Scientist: The target is a DUF6017 domain-containing protein from Eubacteriales: MQEAIEFPLLCQQFGYEDVESVTELIVDTLCSTRPTFRIGGAEMPAEQVKGRLQMLDNGHLEYVFDCMRRNTTEIRNIRAYLLTALYNA

The starting nanobody, numbered sequentially along its chain, is: QVQLQESGGGLVQAGGSLRLSCAASGTSIRLNNLGWYRQAPGKERELVASINYFRIANYADSVKGRFTISRDNAKNTVYLQMNSLKPEDTAVYYCAVQKESDDYNDAEFGYWGQGTQVTVSS

Modelled complex:
């Protein structure tokens, strides 16, 4: 994940706050000991979720940020939204 | 292990201003909705202000135009700037942080501070 992610370039494009938030979520998820995570209303095995997150690159993150910025007033739980968006990117 | 510590309360004359701060530890507030509640003696606790990830704020009608909620994610802190204070603003003010959840519909506040007293004299 980190090798496919150019953190300084992403911060220039999308701002430090959004990039830091997504990075924090990814690290928290990868380090978690939970057996499952909730993705779009369904419990998914942790190994499957972590595997998807490890395949993310800058293009995937660009897509997620674009989606997030189109929904700023309707997102009630940003953590849940981002995890699902990252999984499906 | 999550702790919220309010500060900045006190006694102020009507028309005055106070700035409340709430420092969080044991969790990052970056991905959480944040809020301020207040409770006057003999009354139910009420939401005063809330702010989401995008810094979109909502306020109780009684404080609109006078109070401003803000967040500083780098300092893990939420603020409430209270201007044009009135005696009816007298209450214990509590900061609140949304519980961590990966459920879309779960936006409840689950972490609470001990409260800071605000007293507005006429």
């Amino acid at each position: 994940m980190q090798e496919a992610i150019e953190f300084p370039l992403l911060c220039q494009q999308f701002g430090y706050e959004d990039v830091e938030s997504v990075t924090e979520l990814i690290v928290d998820t990868l380090c978690s000991t939970r057996p499952t995570f909730r993705i779009g209303g369904a419990e998914m095995p942790a190994e499957q979720v972590k595997g998807r997150l490890q395949m993310l690159d800058n293009g995937h993150l660009e897509y997620v940020f674009d989606c997030m910025r189109r929904n700023t007033t309707e997102i009630r739980n940003i953590r849940a939204y981002l995890l699902t968006a990252l999984y499906n990117a | 292990q999550v702790q919220l510590q309010e500060s900045g309360g006190g006694l102020v004359q009507a028309g005055g201003s106070l700035r409340l701060s709430c420092a969080a530890s044991g969790t990052s507030i970056r991905l959480n909705n944040l809020g301020w509640y207040r409770q006057a003696p003999g009354k139910e606790r009420e939401l005063v202000a809330s702010i989401n990830y995008f810094r979109i704020a909502n306020y109780a009608d009684s404080v609109k135009g006078r109070f401003t909620i803000s967040r500083d994610n780098a300092k893990n802190t939420v603020y409430l700037q209270m201007n044009s204070l009135k005696p009816e603003d007298t209450a214990v003010y509590y900061c609140a942080v949304q519980k961590e959840s990966d459920d879309y519909n779960d936006a409840e506040f689950g972490y609470w501070g001990q409260g800071t007293q605000v007293t507005v004299s006429s």

The structures and binding effects we discuss are computed predictions, not experimental findings.

What does the nanobody mutant Asn33Glu + Tyr53Gly do?

Colleague: It is less likely to bind, by the model, and has no reliable pose. Originally, Asn33 in CDR1 hydrogen-bonds to the backbone of target Arg76, while Tyr53 in CDR2 bonds to target Asp18 and Ser21 and rests against Ile78. Glycine can replace neither ring nor hydroxyl, though either replacement could be responsible.

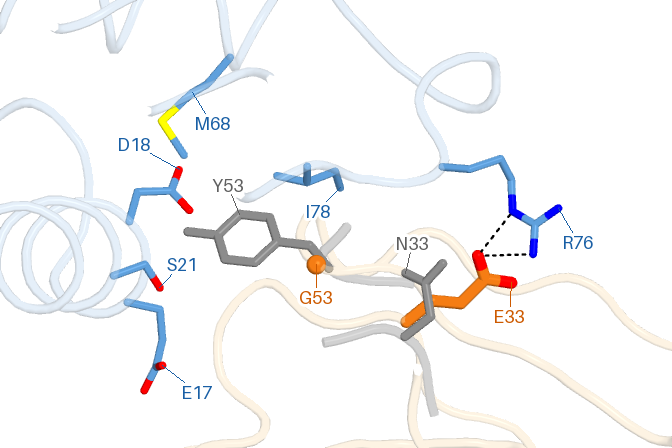
Tyr53Gly + Asn33Glu near target Asp18, Ser21 and Arg76, with old side chains gray, new ones orange and target residues blue. Throughout, dashed lines are the polar contacts of just the one model drawn; only those that persist from model to model count as bonds in the text.

Scientist: And Leu31Ser + Ser101Gln?

Colleague: The model makes binding far less likely and cannot place the nanobody with confidence. Leu31 in CDR1 lies against target Leu25, Ile78 and Arg79, a largely greasy patch that small, polar serine probably fills poorly. Glutamine also adds bulk in CDR3, where the backbone of Ser101 bonds to target Asn77.

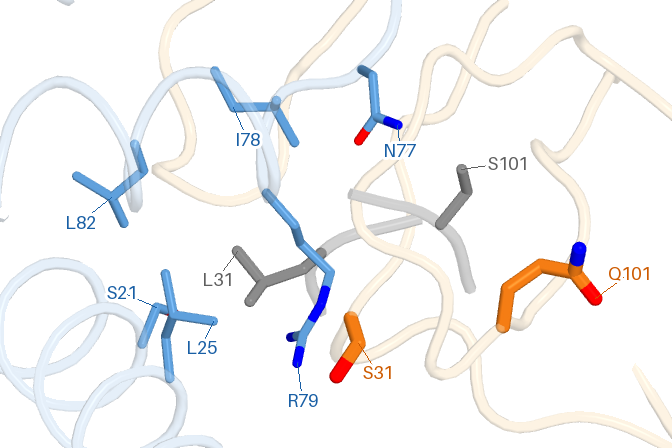
Leu31Ser + Ser101Gln with target Leu25, Asn77, Ile78 and Arg79.

Scientist: What about Phe54Tyr + Ile56Asp in CDR2?

Colleague: This mutant is more likely to bind, by the model, and becomes the current lead. Tyrosine keeps phenylalanine's packing against target Thr72, Ile75 and Ile78 and adds a hydrogen bond to the Met68 backbone. That plausibly outweighs the loss at 56, where isoleucine lay against target Thr72 and Thr73 and aspartate only grazes Thr72.

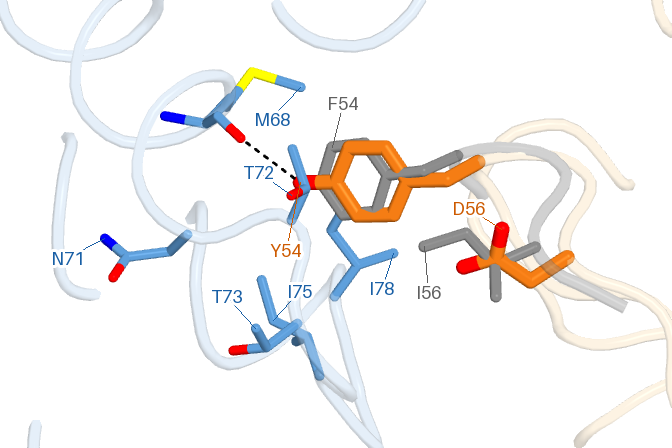
Phe54Tyr + Ile56Asp with target Met68, Thr72, Thr73 and Ile78.

Scientist: How does Asn32Leu + Ser101Thr compare with that?

Colleague: Binding is again more likely in the model, so both replacements join the current lead. Thr101 keeps the backbone bond to target Asn77 and adds a second hydrogen bond. Leu32 just brushes target Arg79, where asparagine had no lasting contact. The nanobody's Leu31, Gln98 and Glu100 also gain contacts with target Leu82, Asn77 and Arg79 respectively, suggesting a snugger fit, although Tyr54 leaves target Ile75.

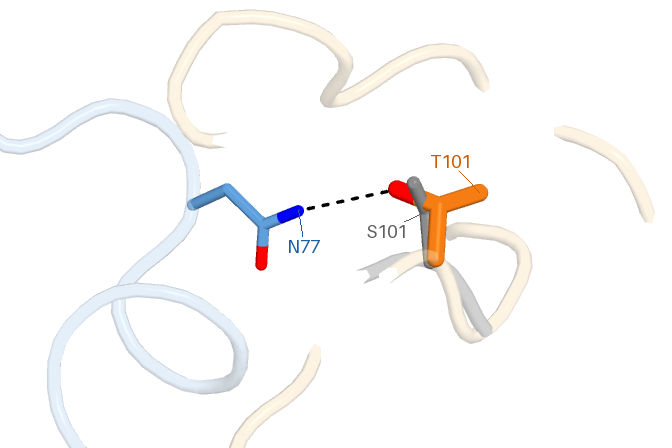
Ser101Thr beside target Asn77.

Scientist: Next, Arg30Lys + Asp106Ala?

Colleague: By the model, it is less likely to bind. Arg30 in CDR1 forms salt bridges with target Glu17 and Glu24; lysine keeps only the second, perhaps because it lacks arginine's broad charged tip. Ala106 preserves the backbone bond to target Asn77, but Thr101 loses its extra bond there.

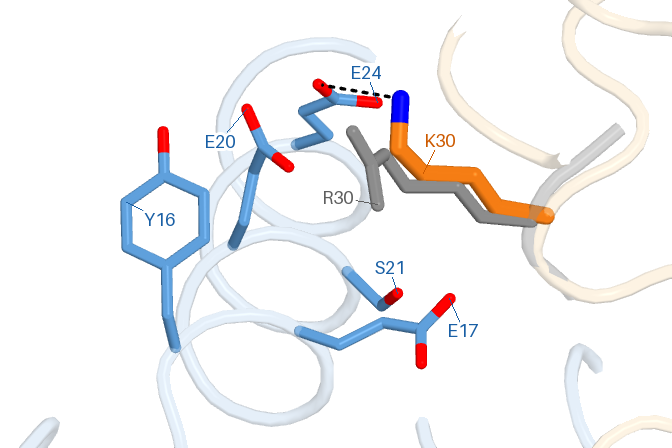
Arg30Lys with target Glu17, Glu20 and Glu24.

Scientist: Thr101Leu + Asp103Tyr, both in CDR3?

Colleague: The predicted chance of binding falls. Both backbone bonds to target Asn77 survive, but leucine has no hydroxyl to supply threonine's additional bond. Tyr103 gains packing against target Arg38 and Gly41, while the nanobody's Asp102 ends up near target Glu43, a potentially repulsive pairing.

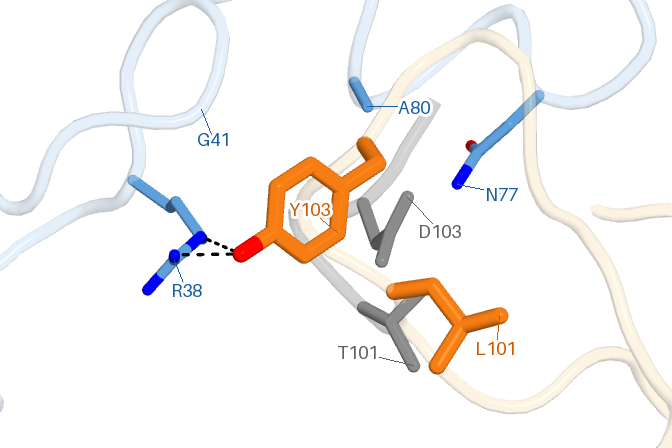
Asp103Tyr + Thr101Leu with target Arg38, Gly41 and Asn77.

Scientist: What happens with Arg30Ser + Tyr53Phe + Tyr54Phe?

Colleague: It is far less likely to bind, by the model, and no dependable pose emerges. Serine cannot make Arg30's salt bridges, and the phenylalanines lack the hydroxyls available for bonding to target Asp18 and the Met68 backbone. The starting design managed with Phe54, so that replacement alone seems an unlikely explanation.

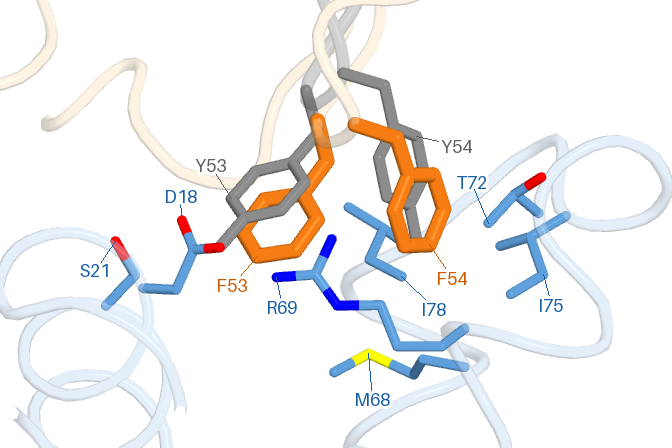
Tyr53Phe + Tyr54Phe with target Asp18, Ser21, Met68 and Ile78.

Scientist: And Leu31Gly + Leu32Val + Tyr104Val?

Colleague: Predicted binding becomes far less likely, with the placement uncertain. Glycine removes the leucine nestled among target Leu25, Ile78 and Leu82. Valine at 104 is much smaller than the tyrosine that covered target Ala80 and Tyr81 and bonded to Thr84. Leu32 had little contact to lose, so I suspect the other two.

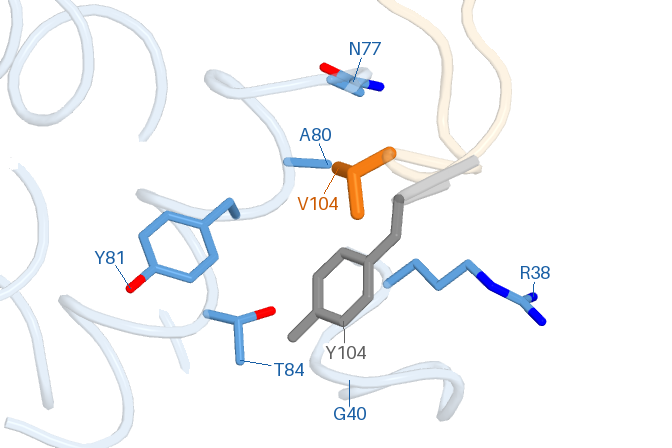
Tyr104Val, overlaid on the earlier design's pose, with target Ala80, Tyr81 and Thr84.

Scientist: How about Tyr104Ile + Asn105Asp + Glu108Asp?

Colleague: The model finds this one more likely to bind, and it takes over as the current lead. Ile104 gives up the bond to target Thr84 but still packs against Ala80 and Tyr81, and its backbone now pairs with that of Asn77. A compact hydrophobic residue may seat the loop better. Position 105 still only skims target Arg76 and 108 has no steady partner, though their contributions cannot be separated out.

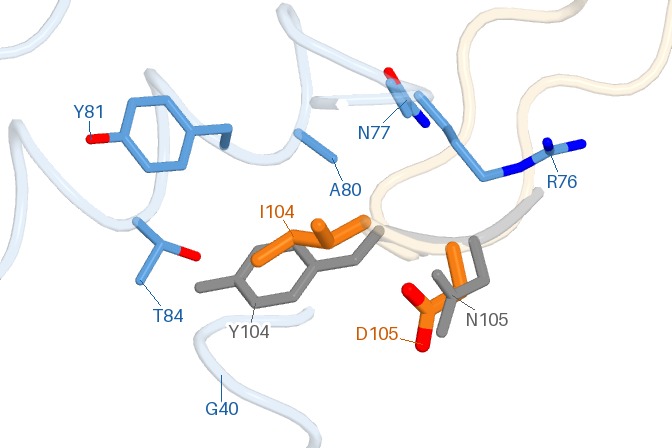
Tyr104Ile + Asn105Asp with target Arg76, Asn77, Ala80 and Tyr81.

Scientist: Asn33Thr + Thr101Ile?

Colleague: That pair is far less likely to bind, by the model. The shorter Thr33 loses the bond to the backbone of target Arg76, and Ile101 keeps only its backbone bond to Asn77. The nanobody's Asp102 gains a salt bridge with target Arg79, apparently too little compensation.

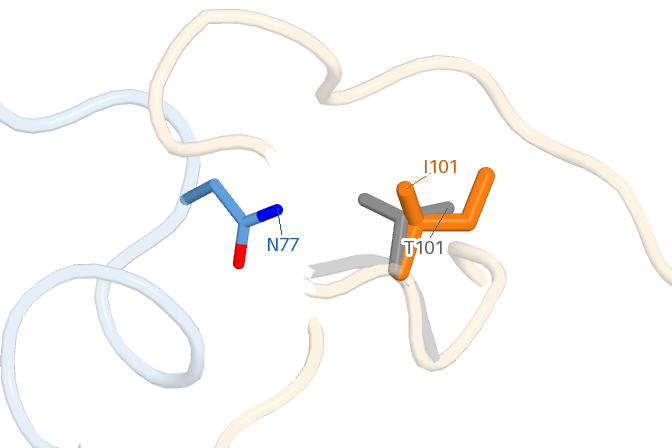
Thr101Ile beside target Asn77.

Scientist: What of Leu32Asn + Asp56Arg + Glu100Tyr?

Colleague: Binding is far less likely in the model, which settles on no pose. Glu100 lay against target Arg79, so tyrosine removes a complementary charge and adds bulk. Leu32 hardly touched that arginine and Asp56 had no regular partner, so the contacts explain little of the drop.

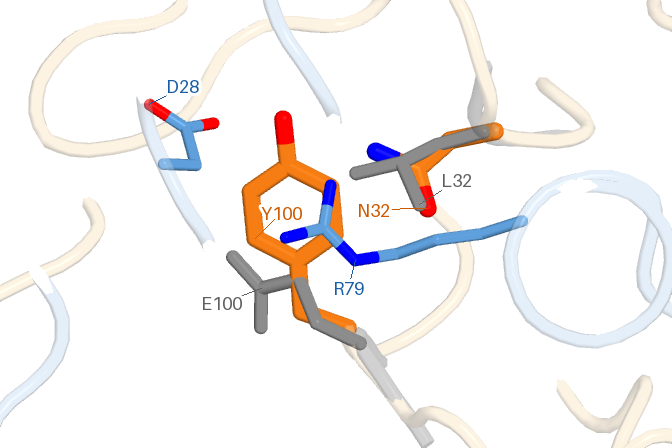
Glu100Tyr + Leu32Asn with target Asp28 and Arg79.

Scientist: And Tyr53His + Asp105Asn?

Colleague: Its modelled likelihood of binding drops sharply, and its position is unresolved. Tyr53 bonds to target Glu17, Asp18 and Ser21 while packing against Met68 and Ile78; the shorter histidine probably cannot do both jobs. Asn105 was present in earlier leads, making it the weaker suspect.

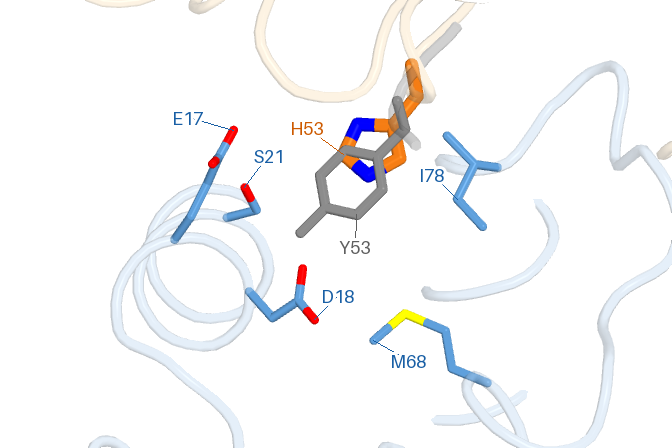
Tyr53His with target Glu17, Asp18, Ser21, Met68 and Ile78.

Scientist: What does Glu100Asp + Asp103Ser + Asp105Gly give?

Colleague: A mutant far less likely to bind, by the model, for reasons the contacts don't reveal. Asp100 even adds a salt bridge with target Arg79, Ser103 keeps the backbone bond to Asn77, and Gly105 still grazes Arg76. Greater loop flexibility or the loss of two negative charges could matter.

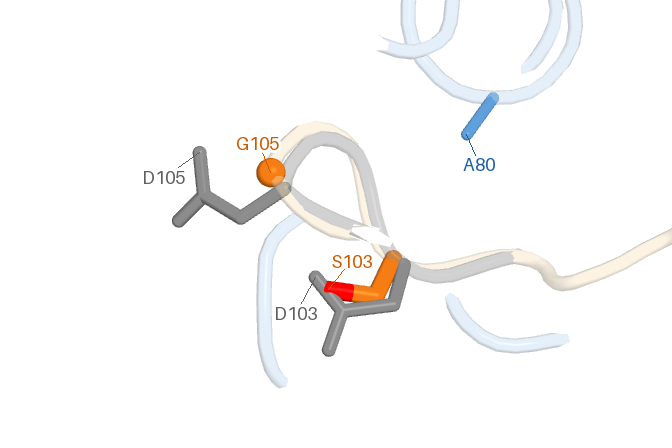
Asp103Ser + Asp105Gly near target Ala80.

Scientist: Then Arg30Leu + Asn33Lys + Tyr54Leu?

Colleague: The model rates binding far less likely. Leu30 touches the target's acidic helix but cannot form salt bridges, Lys33 loses the bond to target Arg76, and Leu54 leaves target Met68 for Glu74. The nanobody's Tyr53 also loses its bonds to target Glu17 and Asp18, suggesting that CDR2 shifts.

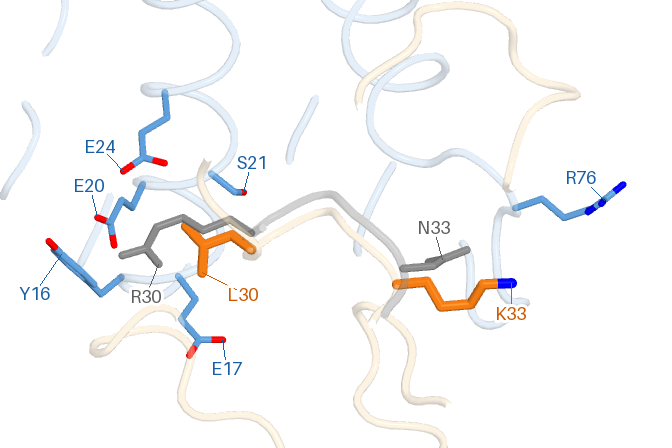
Arg30Leu + Asn33Lys with target Glu17, Glu24 and Arg76.

Scientist: How does Ser28Arg + Tyr54His fare?

Colleague: It is much less likely to bind, by the model. Arg28 in CDR1 turns serine's hydrogen bond with target Glu24 into a salt bridge, but Arg30 loses that partner and picks up Asp18, so the arginines may compete. His54 only brushes target Met68 and Thr72, without tyrosine's backbone bond or packing against Ile78.

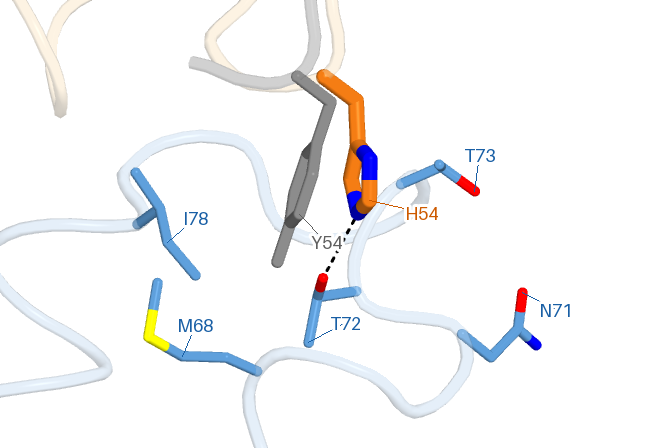
Tyr54His with target Met68, Thr72 and Ile78.

Scientist: Tyr53Arg + Thr101Tyr?

Colleague: The predicted chance of binding is far lower. Arg53 forms a salt bridge with target Asp18 and still touches Ile78, but loses tyrosine's other contacts. Tyr101 abandons target Asn77 for Thr29, Phe37, Leu83 and their neighbors. The nanobody's Asn33 and Tyr54 lose their hydrogen bonds too, as if the bulkier residues displace it.

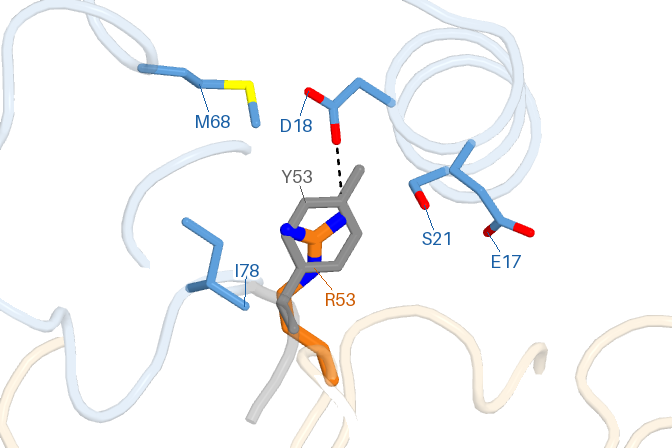
Tyr53Arg with target Asp18, Ser21, Met68 and Ile78.

Scientist: And Tyr53Asn + Gln98Ser + Ile104Trp?

Colleague: By the model it is far less likely to bind, with no trustworthy pose. Asparagine lacks Tyr53's ring, serine may be too short for Gln98's bond to target Asn77, and tryptophan may crowd target Ala80 and Tyr81. Any of these could contribute.

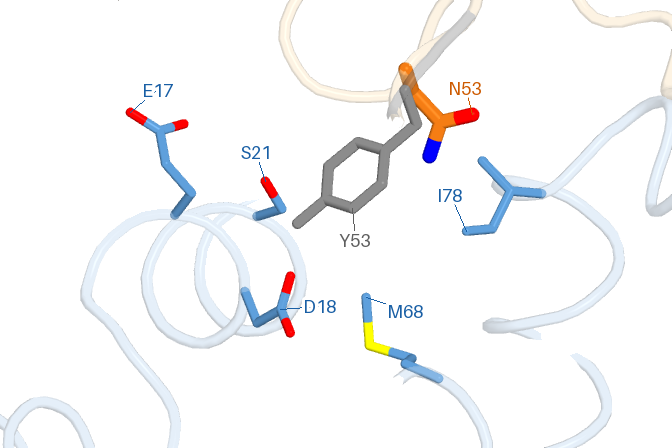
Tyr53Asn, overlaid on the earlier design's pose, with target Asp18, Ser21 and Ile78.

Scientist: Which design comes out best overall?

Colleague: The one carrying Asn32Leu + Phe54Tyr + Ile56Asp + Ser101Thr + Tyr104Ile + Asn105Asp + Glu108Asp. By the model it is far more likely to bind than the start, with moderate confidence in its interface.

Its sequence is: QVQLQESGGGLVQAGGSLRLSCAASGTSIRLLNLGWYRQAPGKERELVASINYYRDANYADSVKGRFTISRDNAKNTVYLQMNSLKPEDTAVYYCAVQKETDDIDDADFGYWGQGTQVTVSS

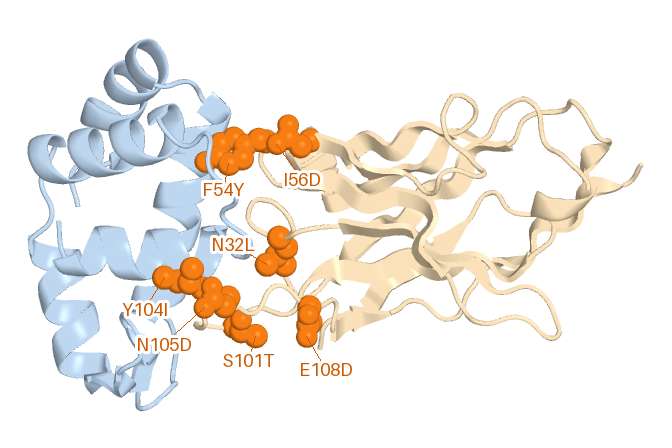
The final complex, with the target pale blue, the nanobody pale orange and side chains that differ from the start as orange spheres.

Scientist: So what does this target want from a binder?

Colleague: The predictions favor arginine at nanobody position 30, bridging target Glu17 and Glu24, and leucine at 31 for the hydrophobic patch around Leu25, Ile78 and Leu82. They favor Asn33 for the target's Arg76 backbone, and tyrosines at 53 and 54, which both pack and hydrogen-bond. In CDR3, they favor Gln98, Thr101 and the loop backbone bonding to target Asn77, Asp102 pairing with Arg34, and isoleucine at 104 against Ala80 and Tyr81.

They argue against shrinking Leu31, replacing Arg30, Asn33 or Tyr53, or putting larger residues at 101, and a new salt bridge does not appear to make up for disturbing this network. Since the replacements all came in groups, these individual preferences remain inferences.